# Side-chain swaps in a minibinder against UPF0102 protein ISS27_00115

The target was ISS27_00115, a bacterial protein of the UPF0102 family; the sequence used may represent a single domain.

Target sequence: MVVVFCTGRVSPVSKERLRLATCTESMAAEFLQKNGYRIIARNYRCGFGEIDIIASERRTICFVEVKARRSARFGLPEEAITDLKKRHITKTALAYLKDKKLNSQKLRFDVLSITYLDQRPQIRLIRDAFSLGGHYSY

Its binding site comprised a helical face running from R87 to K98, the loop and strand that follow through F109, and a loop near the C-terminus beginning at F130. The binder was a 74-residue miniprotein that presented a sheet to this surface.

Starting binder: MKQKPVIAQYSENQYLIALDEGYWISITKTGLIYYDPDDELAAEAKNKKEIVEVLSELFSEKDKQKVLKVVYNQ

A model of the two together, with the target as the first chain:
């Protein structure tokens, strides 16, 4: 088998991608803190999935999905969170609450969208970004 | 064996209940879905009487009343 990853031109871009990924995680946390969130946990994982950031805003526990994308001018719409992904996030959030014995809490699912335009980030916080209404909304 | 619910308020009128082993409930004043670990419907209730019946199957009387108080009485 020929090893095609020998194209060296990707190496400098790979370092830049790693730096952007690290900046994305730090930027998300800093942005949330400046916007009244208190970070409780990062990169929470269990058998059902993972949640990028768990934070509180006032009396609400917020489960935050961090989405990063390159410029919208490359024509791709921001990827919607699928129903399957919503269920995995919800189950992971419920597992967190049960594991920490956090009963009678108000919960919310937020999205932090980070768009890199010529490497300058634009951050959009979407509170209450999705619901479970697909099966039972009233 | 009865489960111990962890109740979270999802919206003004909708609550989620975390259960053991990945089971969970979505509940409102008018309906309930009990989900298994694969997110498939395990039980459904479409009115308060049926909600009480499902909760009685799953919870002790104490925990059932706790859920009903949260959903209906605030």
């Amino acid at each position: 088998m020929v090893v095609v990853f020998c194209t060296g031109r990707v190496s400098p871009v790979s370092k830049e991608r790693l730096r952007l990924a690290t900046c994305t995680e730090s930027m998300a946390a800093e942005f949330l803190q400046k916007n009244g969130y208190r970070i409780i946990a990062r990169n929470y994982r269990c058998g059902f999935g993972e949640i990028d950031i768990i934070a509180s805003e006032r009396r609400t526990i917020c489960f935050v999905e961090v989405k990063a994308r390159r410029s919208a001018r490359f024509g791709l719409p921001e990827e919607a969170i699928t129903d399957l992904k919503k269920r995995h996030i919800t189950k992971t959030a419920l597992a967190y609450l049960k594991d920490k014995k956090l009963n009678s809490q108000k919960l919310r699912f937020d999205v932090l969208s980070i768009t890199y335009l010529d490497q300058r980030p634009q951050i959009r916080l979407i509170r209450d970004a999705f619901s479970l209404g697909g099966h039972y909304s009233y | 064996m009865k489960q111990k619910p962890v109740i979270a308020q999802y919206s003004e009128n909708q609550y989620l209940i975390a259960l053991d082993e990945g089971y969970w409930i979505s509940i409102t004043k008018t309906g309930l879905i009990y989900y298994d670990p694969d997110d498939e419907l395990a039980a459904e209730a479409k009115n308060k009487k049926e909600i009480v019946e499902v909760l009685s199957e799953l919870f002790s009387e104490k925990d059932k009343q706790k859920v009903l108080k949260v959903v209906y009485n605030q």

All structures and binding effects described here were computed, and none was measured. Each candidate carried swaps in the binder and was compared with the reference, the best design up to that point.

## I7N

Predicted affinity decreased sharply with I7N, and no reliable binding pose emerged. In the binder's first strand, I7 had hydrogen-bonded through its backbone to target N103 and S104. Asparagine keeps those backbone groups but favors strands less than isoleucine does, so it may have unsettled the strand or the fold behind it.

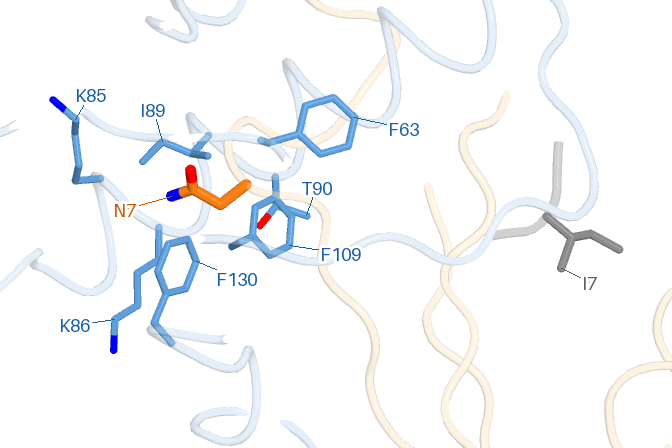
I7N overlaid on the earlier pose near target I89, T90, F109 and F130, with the old side chain gray, the new one orange and target residues blue. Only one of the repeated predictions is pictured each time, with dashes for its possible hydrogen bonds; the discussion ignores those that don't recur across predictions.

## D20W+T28L

The pair D20W+T28L caused a large decrease in predicted affinity and left the complex uncertain. D20, in the second strand, had formed a salt bridge with target K98, while T28, in the third, had rested against target Y138. Tryptophan cannot supply the negative charge, a plausible cost, although the leucine may also have contributed.

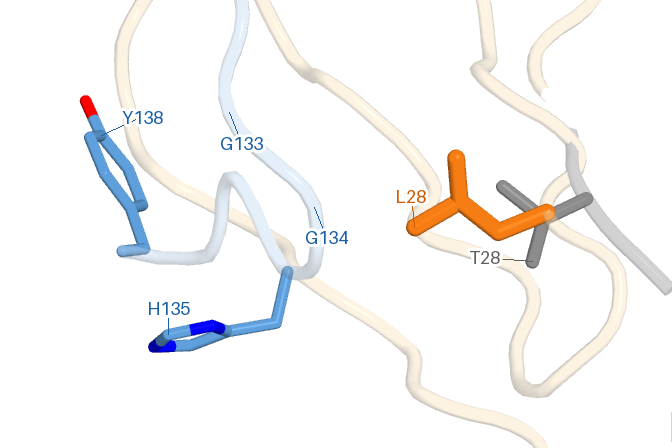
T28L beside target G133, G134, H135 and Y138.

## L16M+A18G

With L16M+A18G, predicted affinity fell steeply, and the binder could not be placed with confidence. Both positions lay in the second strand, where L16 had contacted target L94 and L132, and A18 had met target L94 and K98. A more flexible side chain and the loss of a methyl group probably loosened this nonpolar patch.

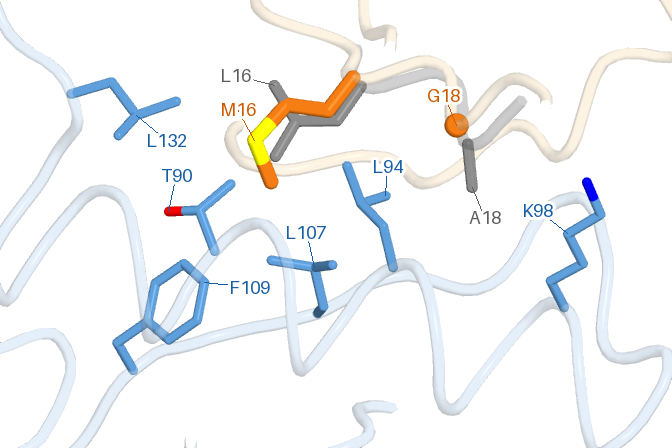
L16M+A18G among target L94, K98, L107 and L132.

## Y10E+W24R

Y10E+W24R lowered predicted affinity greatly, yielding no dependable pose. Y10 had lain against target L107, F109 and S131 and hydrogen-bonded to the target backbone from F130 to L132. W24, in the third strand, had covered target K91, L94 and L132. Charges likely suited these largely nonpolar surroundings poorly, and the arginine would also have faced a lysine.

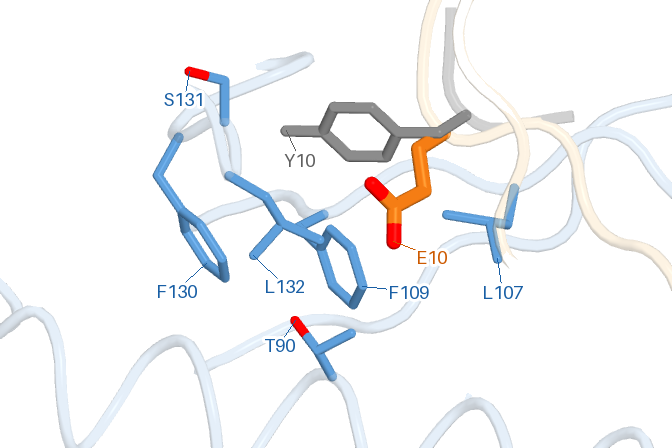
Y10E superimposed on the earlier pose, with target L107, F109 and F130 to L132.

## G22I+Y35H

A large decrease in predicted affinity followed G22I+Y35H, with no trustworthy model of the complex. G22, in a loop, had only grazed target F48 and K91, and Y35, in the fourth strand, had brushed target H135. Such faint contacts explained little. The loop may have needed glycine's backbone freedom, or the fold may have depended on the tyrosine.

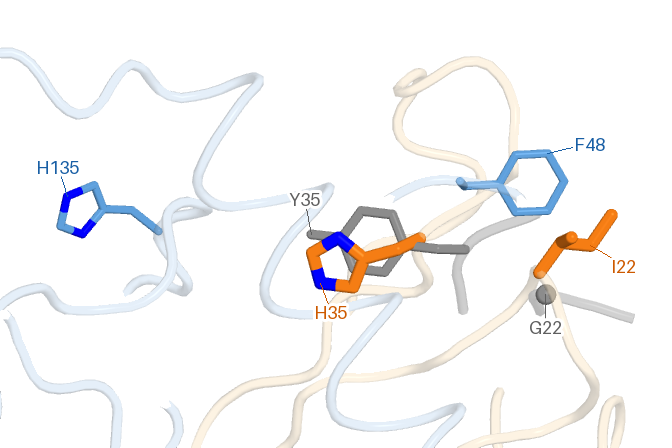
G22I+Y35H with target F48 and H135.

## Y10M+D39N

Predicted affinity increased with Y10M+D39N, which became the reference. Methionine gave up the tyrosine's hydrogen bonds but retained the packing against target L107, F109 and S131 and extended it to L132. In a binder loop, N39 lost the salt bridge to target K91, stayed against R87 and K91, and gained a backbone hydrogen bond to R87.

Binder W24 and Y35 also settled against target R87, while binder K4 lost its hydrogen bond to target K98 and binder L16 left target L132. Closer packing apparently outweighed the lost interactions, though neither swap could be credited alone.

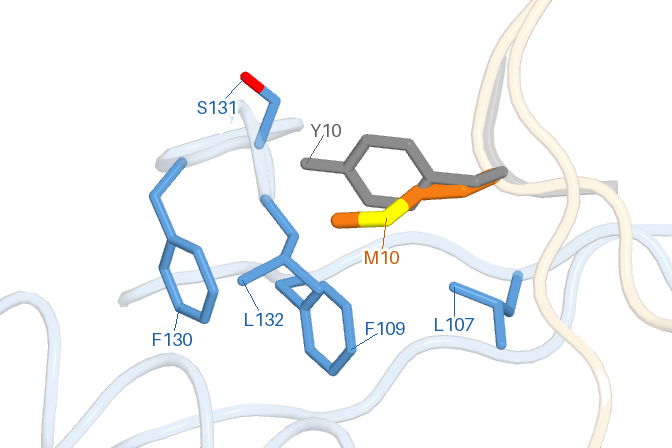
Y10M against target L107, F109, F130, S131 and L132.

## V6N+Y35W

V6N+Y35W brought a steep decrease in predicted affinity, and the binding mode was unresolved. V6, in the first strand, had nestled against target L97 and K98, and Y35 had by now been leaning on target R87. A polar amide was probably a poor partner for the leucine, and the larger indole may have crowded the arginine.

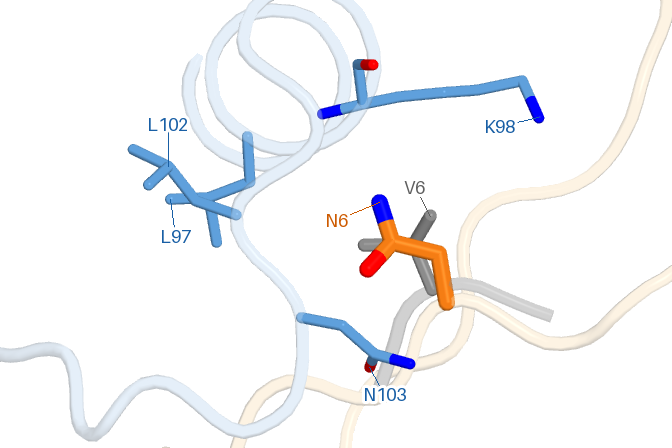
V6N laid over the earlier pose, near target L97, K98, L102 and N103.

## L19R+E21K

For L19R+E21K, predicted affinity was much lower. In the second strand, R19 only skimmed target K98, as the leucine had, while K21 in the adjoining loop lost the glutamate's faint contact with target F48. Binder A18 came away from target L94 and K98, although binder L16 gained target T90. Added positive charge near a lysine-rich helix may have disfavored close approach.

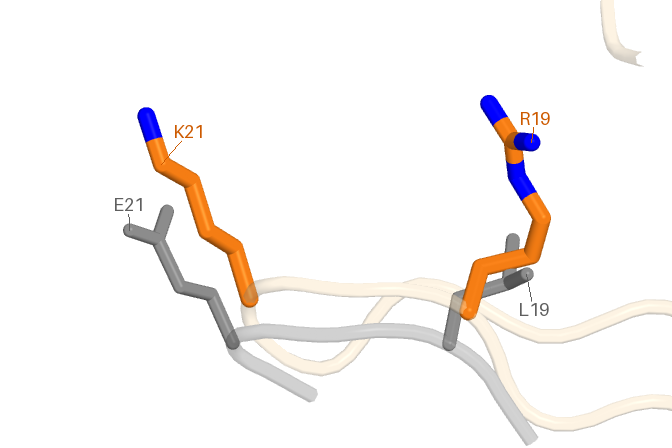
L19R+E21K, with no target residue near enough to be drawn.

## I7N+N39Q

Combining I7N+N39Q decreased predicted affinity severely and gave no credible pose. I7 had bonded through its backbone to target N103 and S104, and N39 had sat against target R87 and K91. Because I7N had caused a large decrease by itself, this candidate revealed little about the longer amide at position 39.

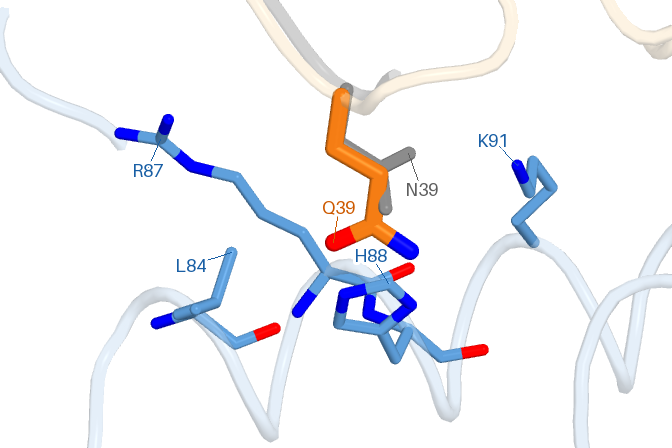
N39Q overlaid on the earlier pose, with target L84, R87, H88 and K91.

## V6I

The single swap V6I increased predicted affinity and was carried forward. Isoleucine preserved the valine's contacts with target L97 and K98 and also reached N103. Its extra carbon presumably filled space where the target helix gives way to a loop, while keeping the branched shape that suits a strand.

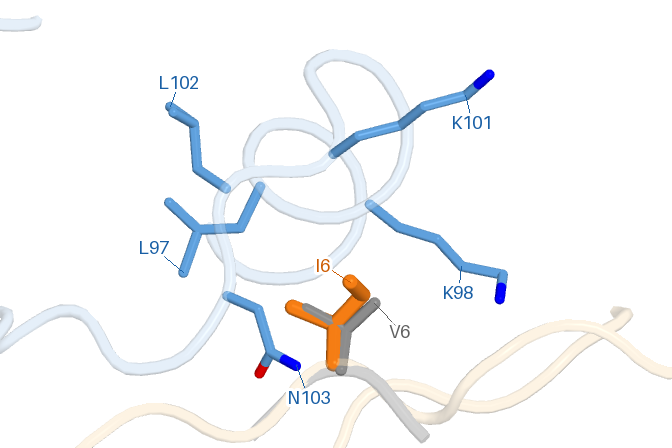
V6I beside target L97, K98, K101, L102 and N103.

## K66E+V70K

K66E+V70K raised predicted affinity, and both swaps joined the reference. They lay in the binder's second helix, at the rim of the interface. K66 had just reached target N103, and E66 lightly touched both N103 and S104. K70 grazed target S104, where valine had made no lasting contact.

These marginal contacts did not account for the gain. Glutamate and lysine four positions apart can pair along a helix, so the benefit may have arisen within the binder.

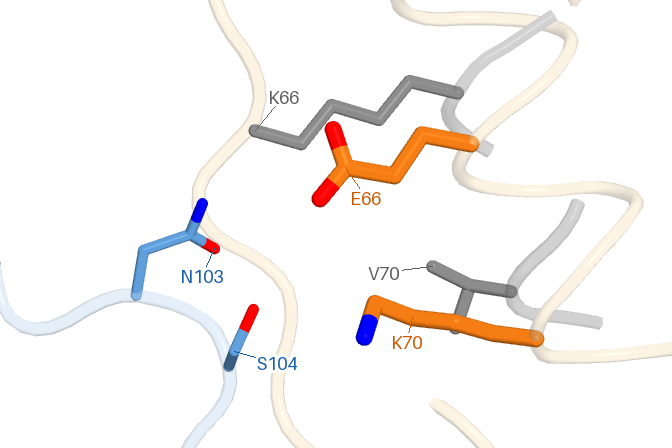
K66E+V70K near target N103 and S104.

## Q9G+D20Y

Predicted affinity dropped far below the reference with Q9G+D20Y, and the pose became unreliable. Q9 had paired backbone to backbone with target Q105 and L107, its side chain lying along K106. Glycine could have made this strand too flexible. Tyrosine at position 20, like tryptophan earlier, removed the charge that had bridged to target K98.

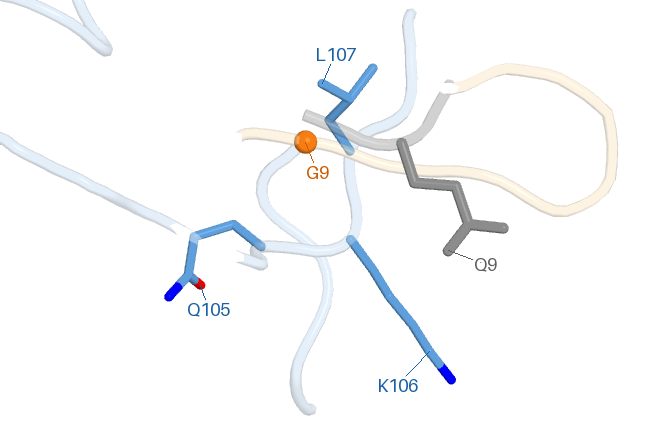
Q9G alongside target Q105, K106 and L107.

## T28D+Y35L

The candidate with T28D+Y35L showed a large decrease in predicted affinity. T28 had been resting on target H135 and Y136, whereas aspartate held no steady contact. L35 only brushed target R87, L132 and G133, replacing the ring's firmer contact with R87.

Binder S26 and P37 lost their hydrogen bonds to target H135 and K91, respectively, and packing on target R87 passed from binder N39 to P37. The swaps seemed to have loosened the hold on both the helix and the C-terminal loop.

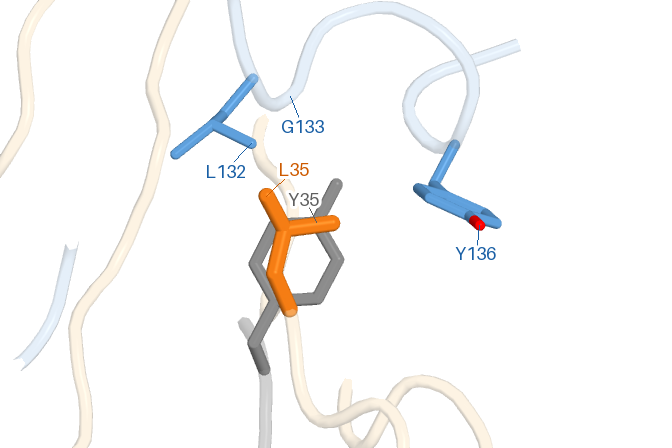
Y35L with the old binder laid onto the new pose, near target L132, G133 and Y136.

## L19S+Y35A

L19S+Y35A decreased predicted affinity greatly. The smaller side chains lost the light touch of L19 on target K98 and the packing of Y35 on target R87, and the binder shifted. Binder I7 lost its backbone pairing with target S104 and paired with the N103 backbone instead. Binder L16 traded target L107 for T90, and binder I6 gained target L94. Removing bulk may have let the sheet slip into a poorer alignment.

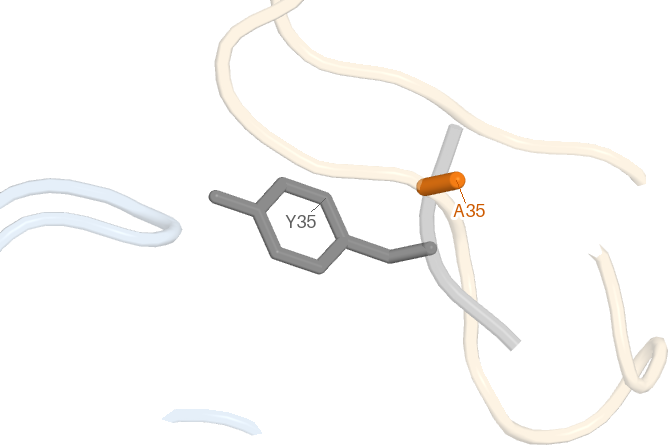
L19S+Y35A's alanine at position 35, with the old binder laid onto the new pose and no target residue close enough to draw.

## Q14H

Predicted affinity was essentially unchanged by Q14H, and the reference stood. Q14, in the second strand, had hydrogen-bonded to the backbone of target L132, whereas histidine lay against that residue. The ring's packing apparently compensated for the missing bond.

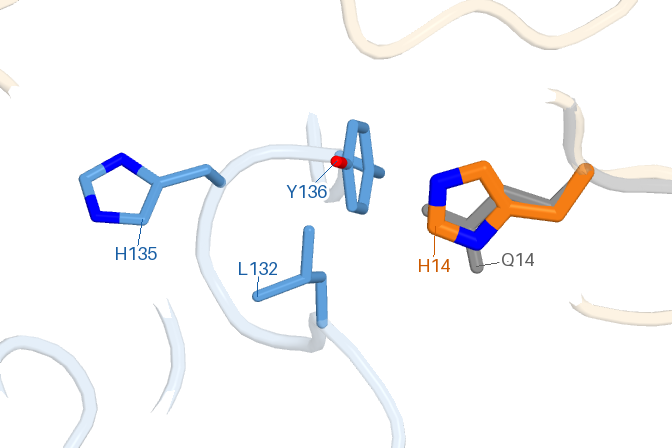
Q14H near target L132, H135 and Y136.

## T30V

T30V left predicted affinity about level and was not retained. The threonine, in a binder loop, had skimmed target Y136 and S137, and the similarly sized valine sat more closely against S137. This peripheral spot seemed indifferent to the choice of hydroxyl or methyl.

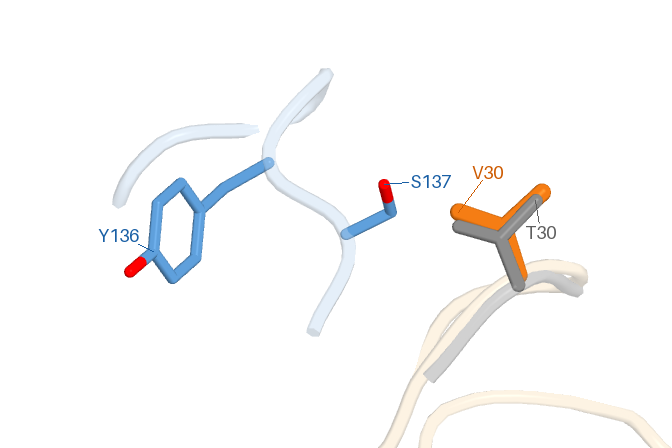
T30V next to target Y136 and S137.

## Q14N+I33V

With Q14N+I33V, predicted affinity decreased. Each swap shortened a side chain by one carbon. N14 lost the hydrogen bond to target L132 and merely grazed S131 and G133, without the packing that histidine had offered. V33, in the fourth strand, no longer reached target H135.

Binder S26 and T28 also lost contact with target H135, while binder L16 gained target T90. Holding the C-terminal loop probably required the reach of one or both original side chains.

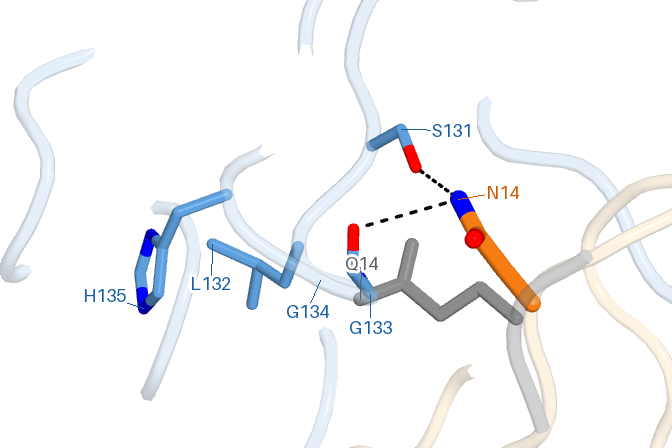
Q14N beside the target loop from S131 to H135.

## I6S+Q9E

A large decrease in predicted affinity accompanied I6S+Q9E, and no convincing pose was found. I6 had fitted among target L97, K98, K101 and N103, a space that small, polar serine would fill poorly. Glutamate could in principle have kept the backbone pairing of Q9 and complemented target K106. Position 6 was thus the likelier cause, though the two effects were not separated.

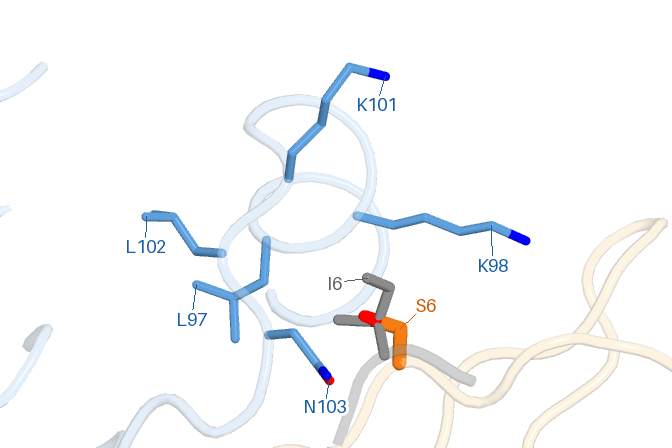
I6S among target L97, K98, K101, L102 and N103.

## The resulting design

The best design overall carried V6I+Y10M+D39N+K66E+V70K. Its predicted affinity was far higher than that of the starting binder, and its interface was modelled with confidence.

Final binder: MKQKPIIAQMSENQYLIALDEGYWISITKTGLIYYDPDNELAAEAKNKKEIVEVLSELFSEKDKQEVLKKVYNQ

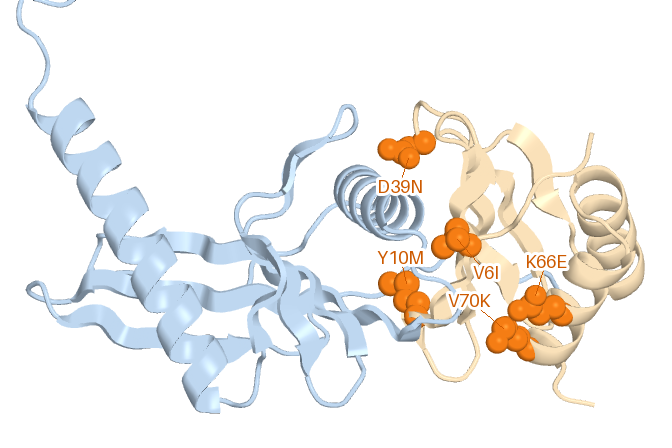
The whole final complex, with the target pale blue, the binder pale orange and side chains that differ from the start shown as orange spheres.

## What this target wants from a binder

The predictions favored a binder edge strand whose backbone, at I7 and Q9, paired with the target between N103 and L107. Beside it, they favored isoleucine at position 6 against target L97 and K98, and methionine at position 10 against target L107, F109 and L132, the latter tested together with N39.

The target helix was covered by binder L16, A18 and W24 around its L94, with D20 countering its K98, and Y35, P37 and N39 meeting its R87 and K91. The target's C-terminal loop was held by binder S26, T28 and I33, with glutamine or histidine at position 14. Position 30 accepted threonine or valine, and the E66 and K70 pair was favored away from the main contacts.

The clearest swap to avoid was asparagine at position 7. The predictions also disfavored polar residues at 6, charges at 10 and 24, glycine at 9 or 18, aromatics in place of D20, added positive charge at 19 and 21, shortening at 14 and 33, and every tested replacement of L19, G22, T28 or Y35. These warnings came from paired swaps, so they apply more firmly to the combinations than to any single residue.